# Reading the interface of a minibinder against a prolyl 4-hydroxylase domain protein

The surface this binder covers is a patch of tryptophan, phenylalanine and valine on the target's helices, bordered by loops carrying threonine, proline and charged residues. The target is a prolyl 4-hydroxylase alpha subunit Fe(2+) 2OG dioxygenase domain-containing protein from Actinomycetota.

Target sequence: MSFTYLLDKLDKAEIRGEPFPHVYIEDFLDGEDFEAVMGAAEITLPAAAEVNELFARLDAAGYQPIDFPGCTKSRAEYIAWLQAAVKPKDTHPACEAKGMALRCMNLKSEAAQSLDAFFRSPELQDLLTRKFGITAPVQQEGGVQKYLNGYEISPHPDMRQKALTWMLNVNPGANTEDLNYHTHYMTFKPEWDFVRRFWRDTPDADTCWVPWQWCDTKKRQTVNNSIVVFSPRHDTLHAVRAHYDHLPAQRTQFCGNLWYQPKLLKFRPQFQDFADGSPPARPRSSFIRSAGIRLKRKPVAYWTPPR

Starting binder, 72 residues: MIEELMEFLKENTSDKDYLVFQMTLEYIQSRAEKHGLTEEDIFNILLDGARDYFDEGVGAPDVFKSVMAALP

A model of the two together, with the target as the first chain:
């Protein structure tokens, strides 16, 4: 199968300015190609009766959990979270849930392999880097990902190490456009717009997310067989909050990234901006300075160091 | 002892206000070389912001905006 006709679609596509510079194309694959992709066994899994069977079907199709913001790689942890009567908050700063994202590690169908090869092609990379004005060295990464119920990533502009990203919806199931799991493309509410300036002026900041309540959704990418492409900037605000029945079918995308080469940036390529390791050791409460720093305080208000 | 102040803020503010204080600290640190700030200066600027928040009822966004204005 050949997908080289997609180069012409991407080349001719307008970069839209709202809510930020991006390409958006509906009916990206032609109808026969889209049907072939959706007919792939690794894209459209058989319905599962319950969550353990869902994981058996994901295993059989070659999916593995990945490190991803707000996600766990532990099935036991995910199932426990999913089934808990009261959901504990995720400790990851960019996420309000504990989710699971999985990538297909070995595409087997001709349609899926051919489309993956297109997304990995030098011709696509050359086209997109020219279109978005990316001149620094980059490395491609991506694949087919499924996102399970409860996946959430709060509004964020993406990591500064990411030069470009694309997301093609290939969602199996019926009435997928009505489901509550699509990407939101957003702007800040006026009172919170100072964060956009903070991100612009502080490009190495670790804090790279904001609450949903600070933002307004301007567009949702609900249309199946639609692609979004953008180059992350300080204003490329987007988020996902998935609330759906994942047993019949799972949110699925062909997605990919161009990463600035690691030697040109201090950050590691993926998810370093999200705290995924141990926090620093906390100082003991006795560390209130014996140096006697006397800070201006009102009599009824007082900072007390941790014990 | 910036880490202890941040732990205090984490325990004594909402998650969303704490996020603004994290951004405030990162901004101060990003401007430290330009303005010749020591670690003690960074701590005291952040602590003054926390006092405005707790003692004067200044919202966390306004604390941050004031720091941005003071440290261009």
């Amino acid at each position: 199968m050949s997908f080289t006709y997609l180069l012409d679609k991407l080349d001719k596509a307008e970069i839209r300015g709202e809510p930020f510079p991006h390409v958006y194309i509906e009916d990206f694959l032609d109808g026969e190609d889209f049907e072939a992709v959706m007919g792939a066994a690794e894209i459209t899994l058989p319905a599962a009766a319950e969550v353990n069977e869902l994981f058996a079907r994901l295993d059989a199709a070659g999916y593995q959990p990945i490190d991803f913001p707000g996600c766990t790689k532990s099935r036991a942890e995910y199932i426990a979270w999913l089934q808990a009567a009261v959901k504990p908050k995720d400790t990851h700063p960019a996420c309000e849930a504990k989710g699971m994202a999985l990538r297909c590690m070995n595409l087997k169908s001709e349609a899926a392999q051919s489309l993956d090869a297109f997304f990995r092609s030098p011709e696509l990379q050359d086209l997109l880097t020219r279109k978005f004005g990316i001149t620094a060295p980059v490395q491609q990464e991506g694949g087919v990902q499924k996102y399970l119920n409860g996946y959430e990533i709060s509004p964020h502009p993406d990591m500064r190490q990411k030069a470009l990203t694309w997301m093609l919806n290939v969602n199996p199931g019926a009435n997928t456009e009505d489901l509550n799991y699509h990407t939101h493309y957003m702007t800040f509410k006026p009172e919170w717009d100072f964060v956009r300036r903070f991100w612009r002026d502080t490009p190495d900041a670790d804090t790279c997310w904001v609450p949903w309540q600070w933002c307004d959704t301007k567009k949702r990418q609900t249309v199946n067989n639609s692609i979004v492409v953008f180059s992350p900037r300080h204003d490329t605000l987007h988020a996902v909050r998935a609330h759906y029945d994942h047993l019949p079918a799972q949110r699925t995308q062909f997605c990919g990234n161009l990463w600035y080469q690691p030697k040109l940036l201090k950050f590691r390529p993926q998810f370093q901006d999200f705290a995924d390791g141990s926090p620093p050791a906390r100082p003991r409460s006795s560390f209130i300075r014996s140096a006697g720093i006397r800070l201006k305080r009102k009599p009824v208000a007082y900072w007390t160091p941790p014990r | 002892m910036i880490e202890e102040l941040m732990e205090f803020l984490k325990e004594n503010t909402s998650d969303k206000d704490y996020l603004v204080f994290q951004m405030t600290l990162e901004y101060i640190q990003s401007r430290a070389e330009k303005h010749g700030l020591t670690e003690e200066d960074i701590f005291n600027i952040l602590l003054d912001g926390a006092r405005d928040y707790f003692d004067e009822g200044v919202g966390a966004p306004d604390v941050f905006k004031s720091v941005m204005a003071a440290l261009p």

The binder's helix 2 lies across target Phe198, Thr207, Pro211 and Trp214, and its helix 4 covers target Trp192, Phe194 and Phe198. Helices 1 and 3 reach the target's C-terminal stretch around Trp303.

All structures and outcomes here come from computation, not from the bench. Each variant is made from and compared with the template, meaning the best design so far, and edited residues always belong to the binder.

## Methionine in place of Phe8, valine in place of Leu19

Phe8 in helix 1 rests on target Trp303, and Leu19 in helix 2 on target Thr207 and Pro211. In this variant, predicted recognition of the target is far poorer.

The binder shifts, Met8 has no lasting contact, and Val19 meets target Trp214 instead. Valine may be too short to reach the loop, but either edit could be responsible.

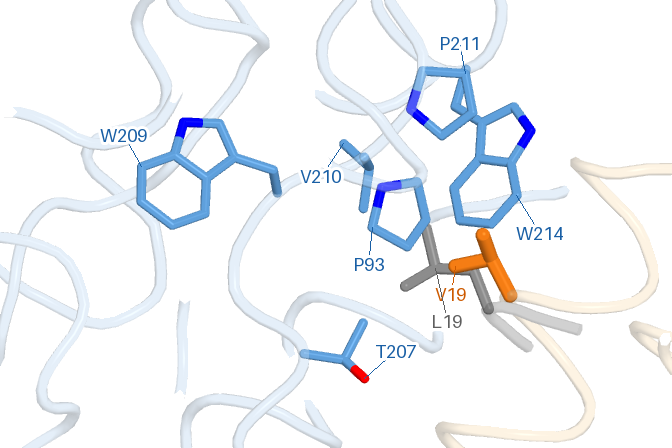
Valine (orange) in place of Leu19 (gray), with target residues including Thr207, Pro211 and Trp214 in blue. The close-ups each come from a single predicted structure, whose polar contacts are dashed; only those that persist from model to model count as bonds in the text.

## Phenylalanine in place of Glu4

Glu4 in helix 1 lies against target Phe287. Checked in silico, the edit looks like a major downgrade.

Phe4 and binder Phe43 both settle on target Trp303 as the pose changes. The added ring may draw the binder into a less favorable arrangement, so new hydrophobic contacts need not mean progress.

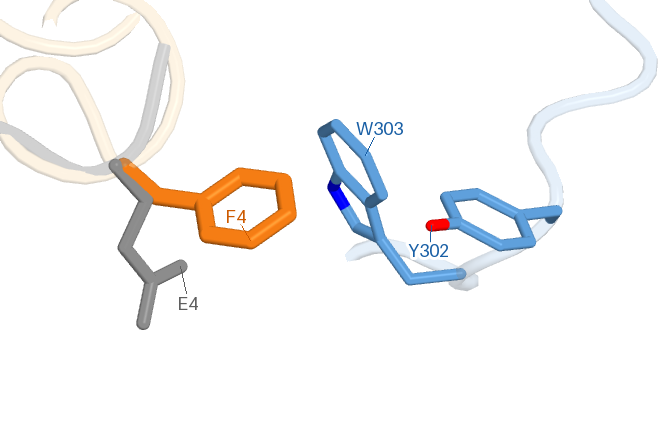
Phenylalanine in place of Glu4 near target Tyr302 and Trp303, with the old binder laid onto the new pose.

## Isoleucine in place of Met1, tyrosine in place of Asp55

The N-terminal Met1 touches target Phe287, while Asp55 in helix 3 grazes target Arg297 and Lys298. Following these edits, the complex shows severely impaired predicted binding.

In the altered pose Ile1 has no steady partner, and Tyr55 packs against and hydrogen bonds to target Trp303. The cost cannot be assigned to either edit alone.

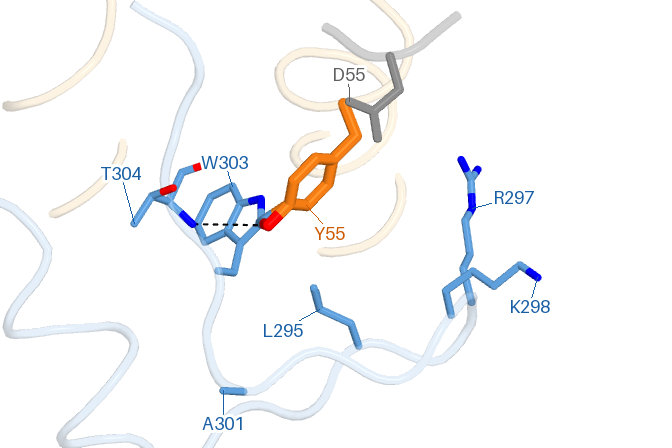
Tyrosine in place of Asp55, with target Arg297, Lys298 and Trp303.

## Valine in place of Glu4, aspartate in place of Ser30

Glu4 contacts target Phe287, and Ser30 in helix 2 brushes target Thr202. With both edits in place, the binder is predicted to fall far short of the template.

No reliable pose emerges, so there are no new contacts to read. Aspartate might be unwelcome near target Asp201 and Asp206, but it is never tried alone.

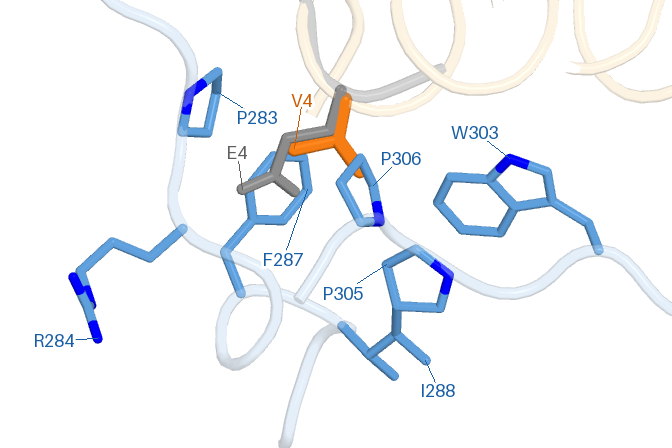
Valine in place of Glu4, laid onto the earlier pose near target Phe287 and Trp303.

## Serine in place of Asp15, leucine in place of Met23

In helix 2, Asp15 forms a salt bridge with target Lys89, and Met23 nestles among target Val195, Phe198 and Thr207. Modelled recognition is much poorer in this variant.

The binder cannot be placed with confidence. Serine lacks the charge for a salt bridge, and branched leucine may fit less well than flexible methionine, so both are suspects.

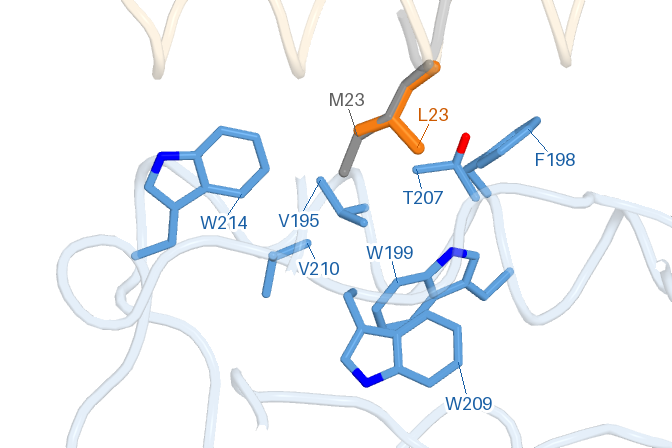
Leucine in place of Met23, with target Val195, Phe198 and Thr207.

## Phenylalanine in place of Val20

Val20 in helix 2 sits against target Trp214. On computation, this looks like a large step down.

The prediction yields no trustworthy pose. A rigid phenyl ring is probably too bulky for the space beside that tryptophan.

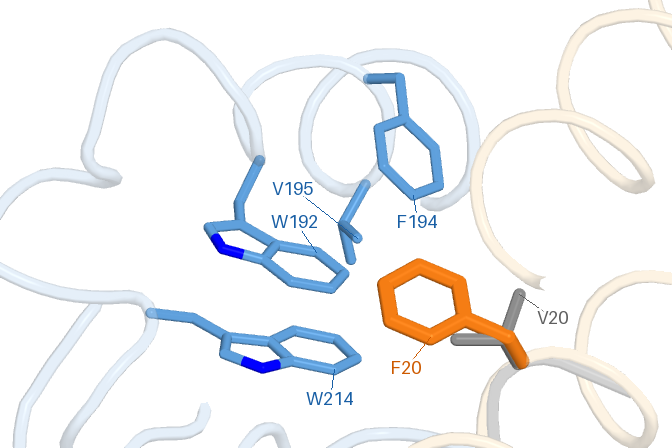
Phenylalanine in place of Val20, laid onto the earlier pose beside target Trp192 and Trp214.

## Valine in place of Glu4

This time Glu4, the neighbor of target Phe287, changes while Ser30 stays. Following the edit, computed binding is heavily impaired.

The binder moves, bringing Val4 onto target Pro305 and binder Met23 onto target Trp214. Valine thus causes a large loss without Asp30. Like phenylalanine, it may encourage a poorer placement of helix 1.

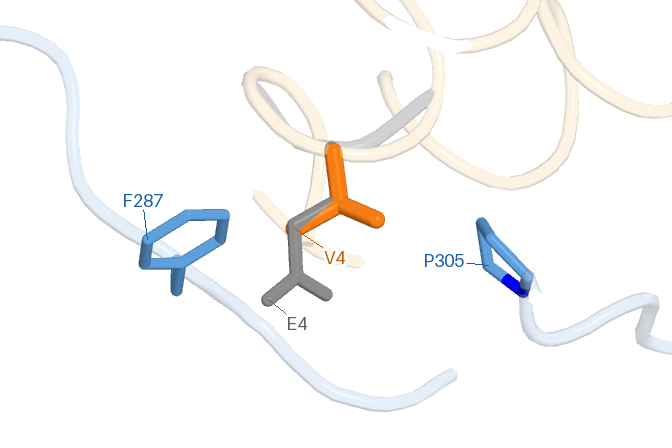
Valine in place of Glu4 near target Phe287 and Pro305, with the old binder laid onto the new pose.

## Glutamate in place of Lys16

Lys16 in helix 2 leans on target Pro211 and hydrogen bonds to target Gln213. With this charge reversal, the binder is predicted to outperform the template.

Glu16 lies against target Pro211 and Trp214, and the adjusted pose lets binder Val20 reach target Trp192. The shorter, acidic side chain may seat helix 2 better against the tryptophans. This variant becomes the template.

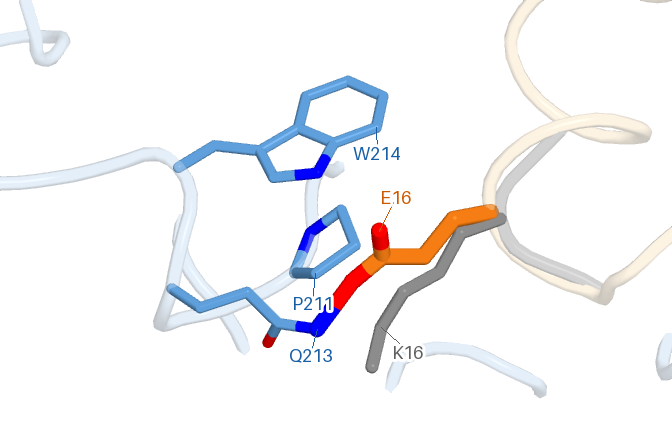
Glutamate in place of Lys16 near target Pro211, Gln213 and Trp214, with the old binder laid onto the new pose.

## Tyrosine in place of Phe8, leucine in place of Val20

In the new template, Phe8 touches target Trp303, Pro305 and Pro306, and Val20 touches target Trp192 and Trp214. Predicted recognition is better in this variant.

The pose shifts, leaving Tyr8 without a steady contact while Leu20 keeps both tryptophans. Leucine plausibly fills that space better than valine without phenylalanine's bulk, although neither edit is isolated. Both join Glu16 in the template.

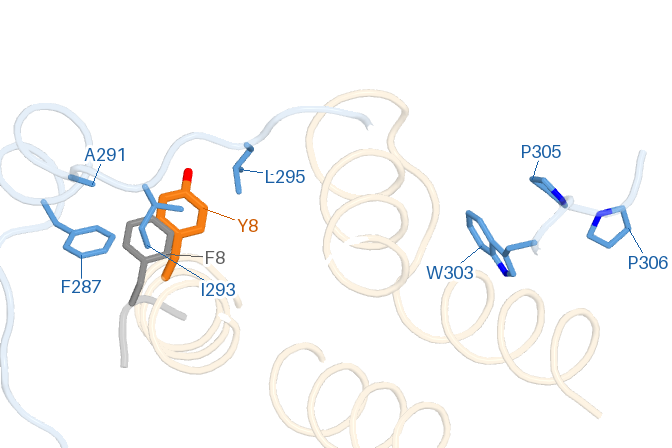
Tyrosine in place of Phe8, with target Trp303, Pro305 and Pro306.

## Glutamate in place of Tyr27

Tyr27 in helix 2 packs against target Phe198. The in silico check points to a steep downgrade.

No dependable pose is found. The likely reason is that an aromatic partner for target Phe198 gives way to a charge that prefers water.

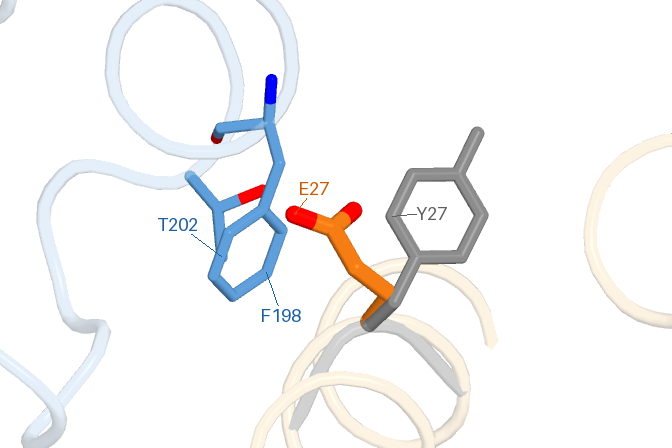
Glutamate in place of Tyr27, laid onto the earlier pose beside target Phe198 and Thr202.

## Isoleucine in place of Glu4, phenylalanine in place of Met23

Glu4 has no steady contact in this template, while Met23 touches target Val195, Phe198, Thr207 and Trp214. After these edits, the complex shows much weaker predicted binding.

Ile4 finds target Trp303 and Pro305, and Phe23 keeps methionine's partners and adds target Val210. As the binder moves, however, its Leu19 loses target Thr207 and its Met68 loses target Phe198. The ring may wedge its neighbors away, but hydrophobic edits at position 4 have also cost heavily on their own.

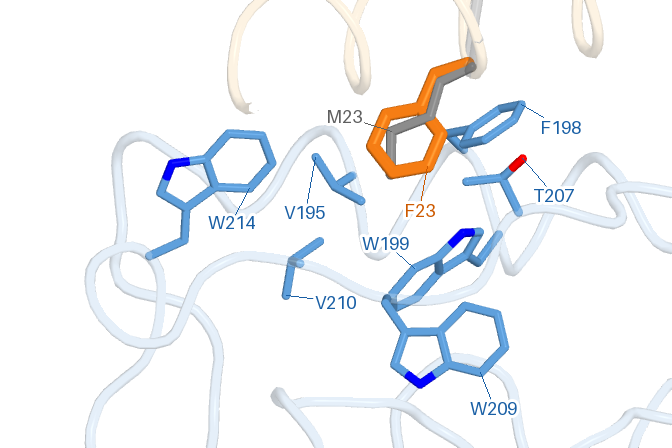
Phenylalanine in place of Met23 among target Val195, Phe198, Val210 and Trp214, with the old binder laid onto the new pose.

## Serine in place of Gln22, tryptophan in place of Pro61

Gln22 in helix 2 skims target Thr207, and Pro61 in helix 4 fits against target Trp192 and Phe194. Carrying both edits, the binder is expected to trail the template by a wide margin.

Its placement becomes uncertain. Tryptophan could crowd a spot that suits compact proline, though serine may contribute too.

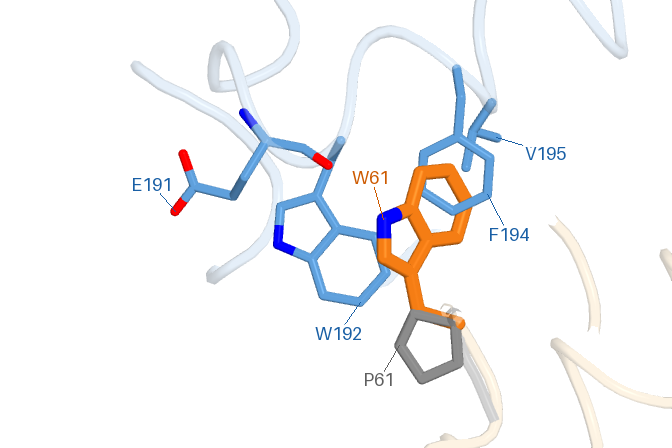
Tryptophan in place of Pro61, laid onto the earlier pose beside target Trp192 and Phe194.

## Glutamate in place of Asp48

Asp48 in helix 3 makes no lasting contact with the target. Predicted recognition is about the same in this variant.

Glu48 reaches target Arg294 in a shifted pose. The charge is conserved, and this peripheral contact seems to add little. The template keeps Asp48.

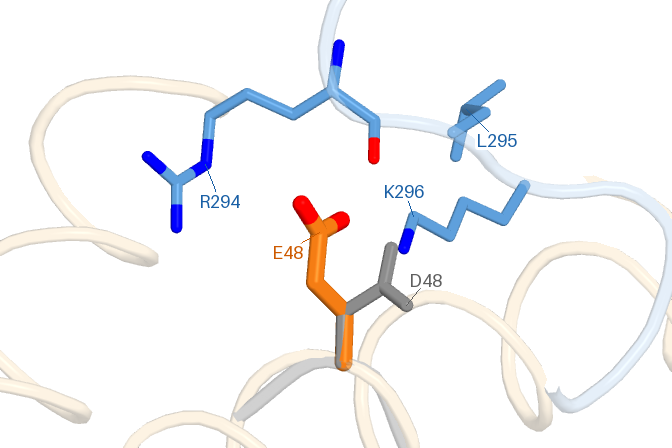
Glutamate in place of Asp48 near target Arg294, with the old binder laid onto the new pose.

## Threonine in place of Arg31, tyrosine in place of Phe64

Arg31 in helix 2 only just reaches target Asp201 and Thr202, while Phe64 in helix 4 rests on target Phe194 and Phe198. Computationally, the pair looks like a serious downgrade.

Thr31 has no steady partner, and Tyr64 keeps both rings. The binder resettles: its Tyr8 hydrogen bonds to the backbone of target Pro306, its Leu20 meets target Phe194 and its Phe43 meets target Trp303, but its Met68 leaves target Phe198. Burying a hydroxyl, or removing a positive charge near target Asp201, could explain the loss.

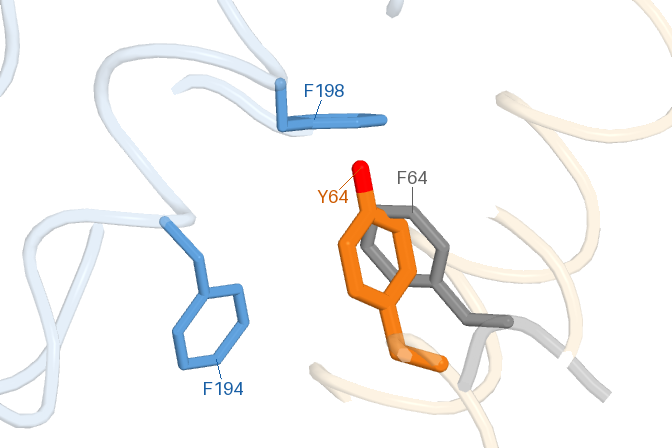
Tyrosine in place of Phe64, with target Phe194 and Phe198.

## Leucine in place of Tyr8

Tyr8 in helix 1 has no regular partner on the target. Following the edit, modelled binding is essentially unchanged.

Leu8 touches target Pro283 as the pose moves. This template apparently does not need an aromatic ring here, but with nothing gained, Tyr8 stays.

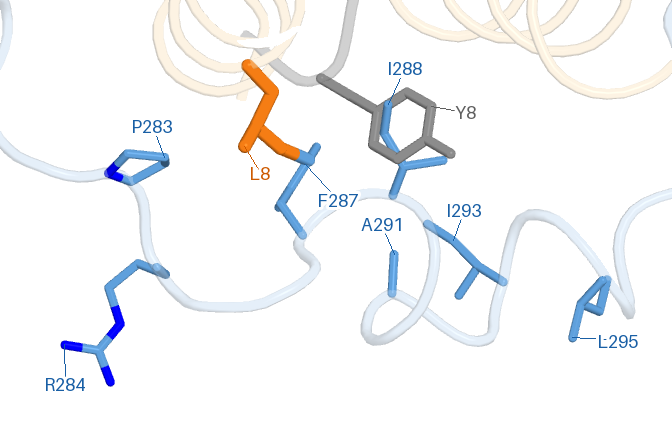
Leucine in place of Tyr8, with target Pro283 and Phe287.

## Arginine in place of Ile45, leucine in place of Asp48

Neither of these helix 3 residues contacts the target consistently. With both edits, the binder is predicted to underperform the template badly.

The pose changes and Leu48 meets target Pro299, while Arg45 finds no steady partner. These contacts do not explain the loss.

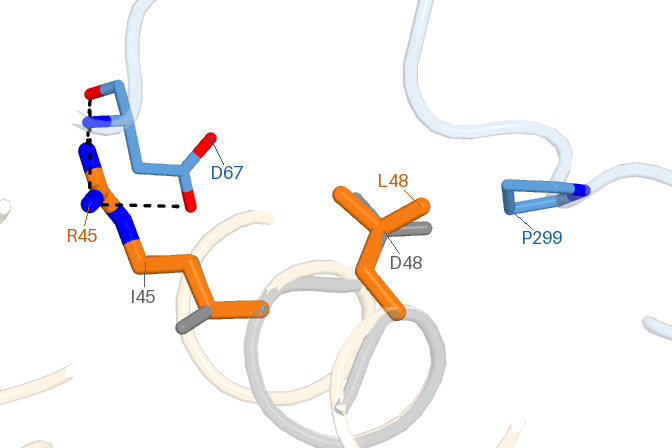
Arginine in place of Ile45 and leucine in place of Asp48, with target Asp67 and Pro299 and the old binder laid onto the new pose.

## Valine in place of Lys10, tryptophan in place of Leu47

Lys10 in helix 1 and Leu47 in helix 3 both lack steady target contacts in the template. Predicted recognition stays about level in this variant.

In a shifted pose, Trp47 lies on target Pro305 and Pro306, binder Gln22 settles against target Thr207, and Val10 stays unengaged. Extra packing on the C-terminal stretch again seems to buy little, and neither edit is kept.

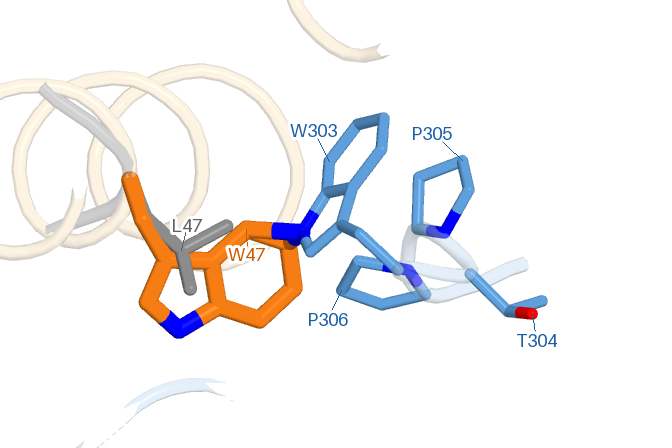
Tryptophan in place of Leu47 near target Pro305 and Pro306, with the old binder laid onto the new pose.

## What this target wants from a binder

The best design carries tyrosine in place of Phe8, glutamate in place of Lys16 and leucine in place of Val20. It ranks far above the start in predicted binding, and its interface is modelled with confidence.

Final sequence: MIEELMEYLKENTSDEDYLLFQMTLEYIQSRAEKHGLTEEDIFNILLDGARDYFDEGVGAPDVFKSVMAALP

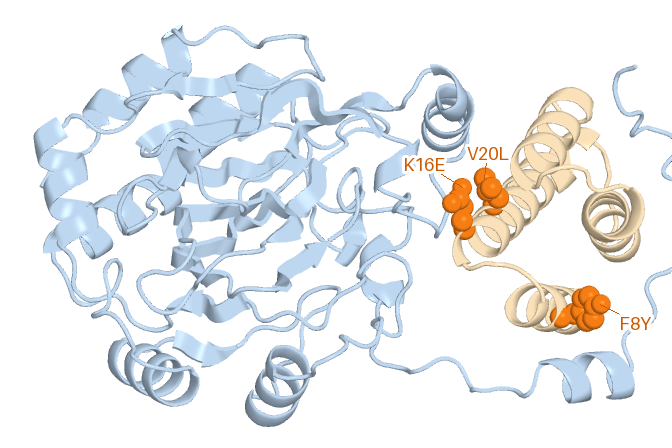
The whole final complex, with the target pale blue, the binder pale orange and side chains that differ from the start as orange spheres.

The predictions favor a hydrophobic face on binder helix 2, where Leu19, Leu20, Met23 and Tyr27 together cover target Trp192, Val195, Phe198, Pro211 and Trp214. From binder helix 4, compact Pro61, aromatic Phe64, Lys65 and Met68 complete the cover over target Trp192, Phe194 and Phe198.

Acidic binder residues line the edges. Asp15 pairs with target Lys89, Glu16 hydrogen bonds to target Gln213 and Trp214, and Glu26 hydrogen bonds to the backbone of target Asp206 and Thr207 despite the nearby like charge.

Single edits argue against phenylalanine at binder position 20, glutamate at 27 and hydrophobic residues at 4. Paired edits suggest, less firmly, leaving positions 15, 19, 23, 61 and 64 alone. New contacts with the target's C-terminal stretch bring no dependable gain, so the predictions favor a close fit on the aromatic patch, with a medium-sized aliphatic side chain at binder position 20 and glutamate at 16.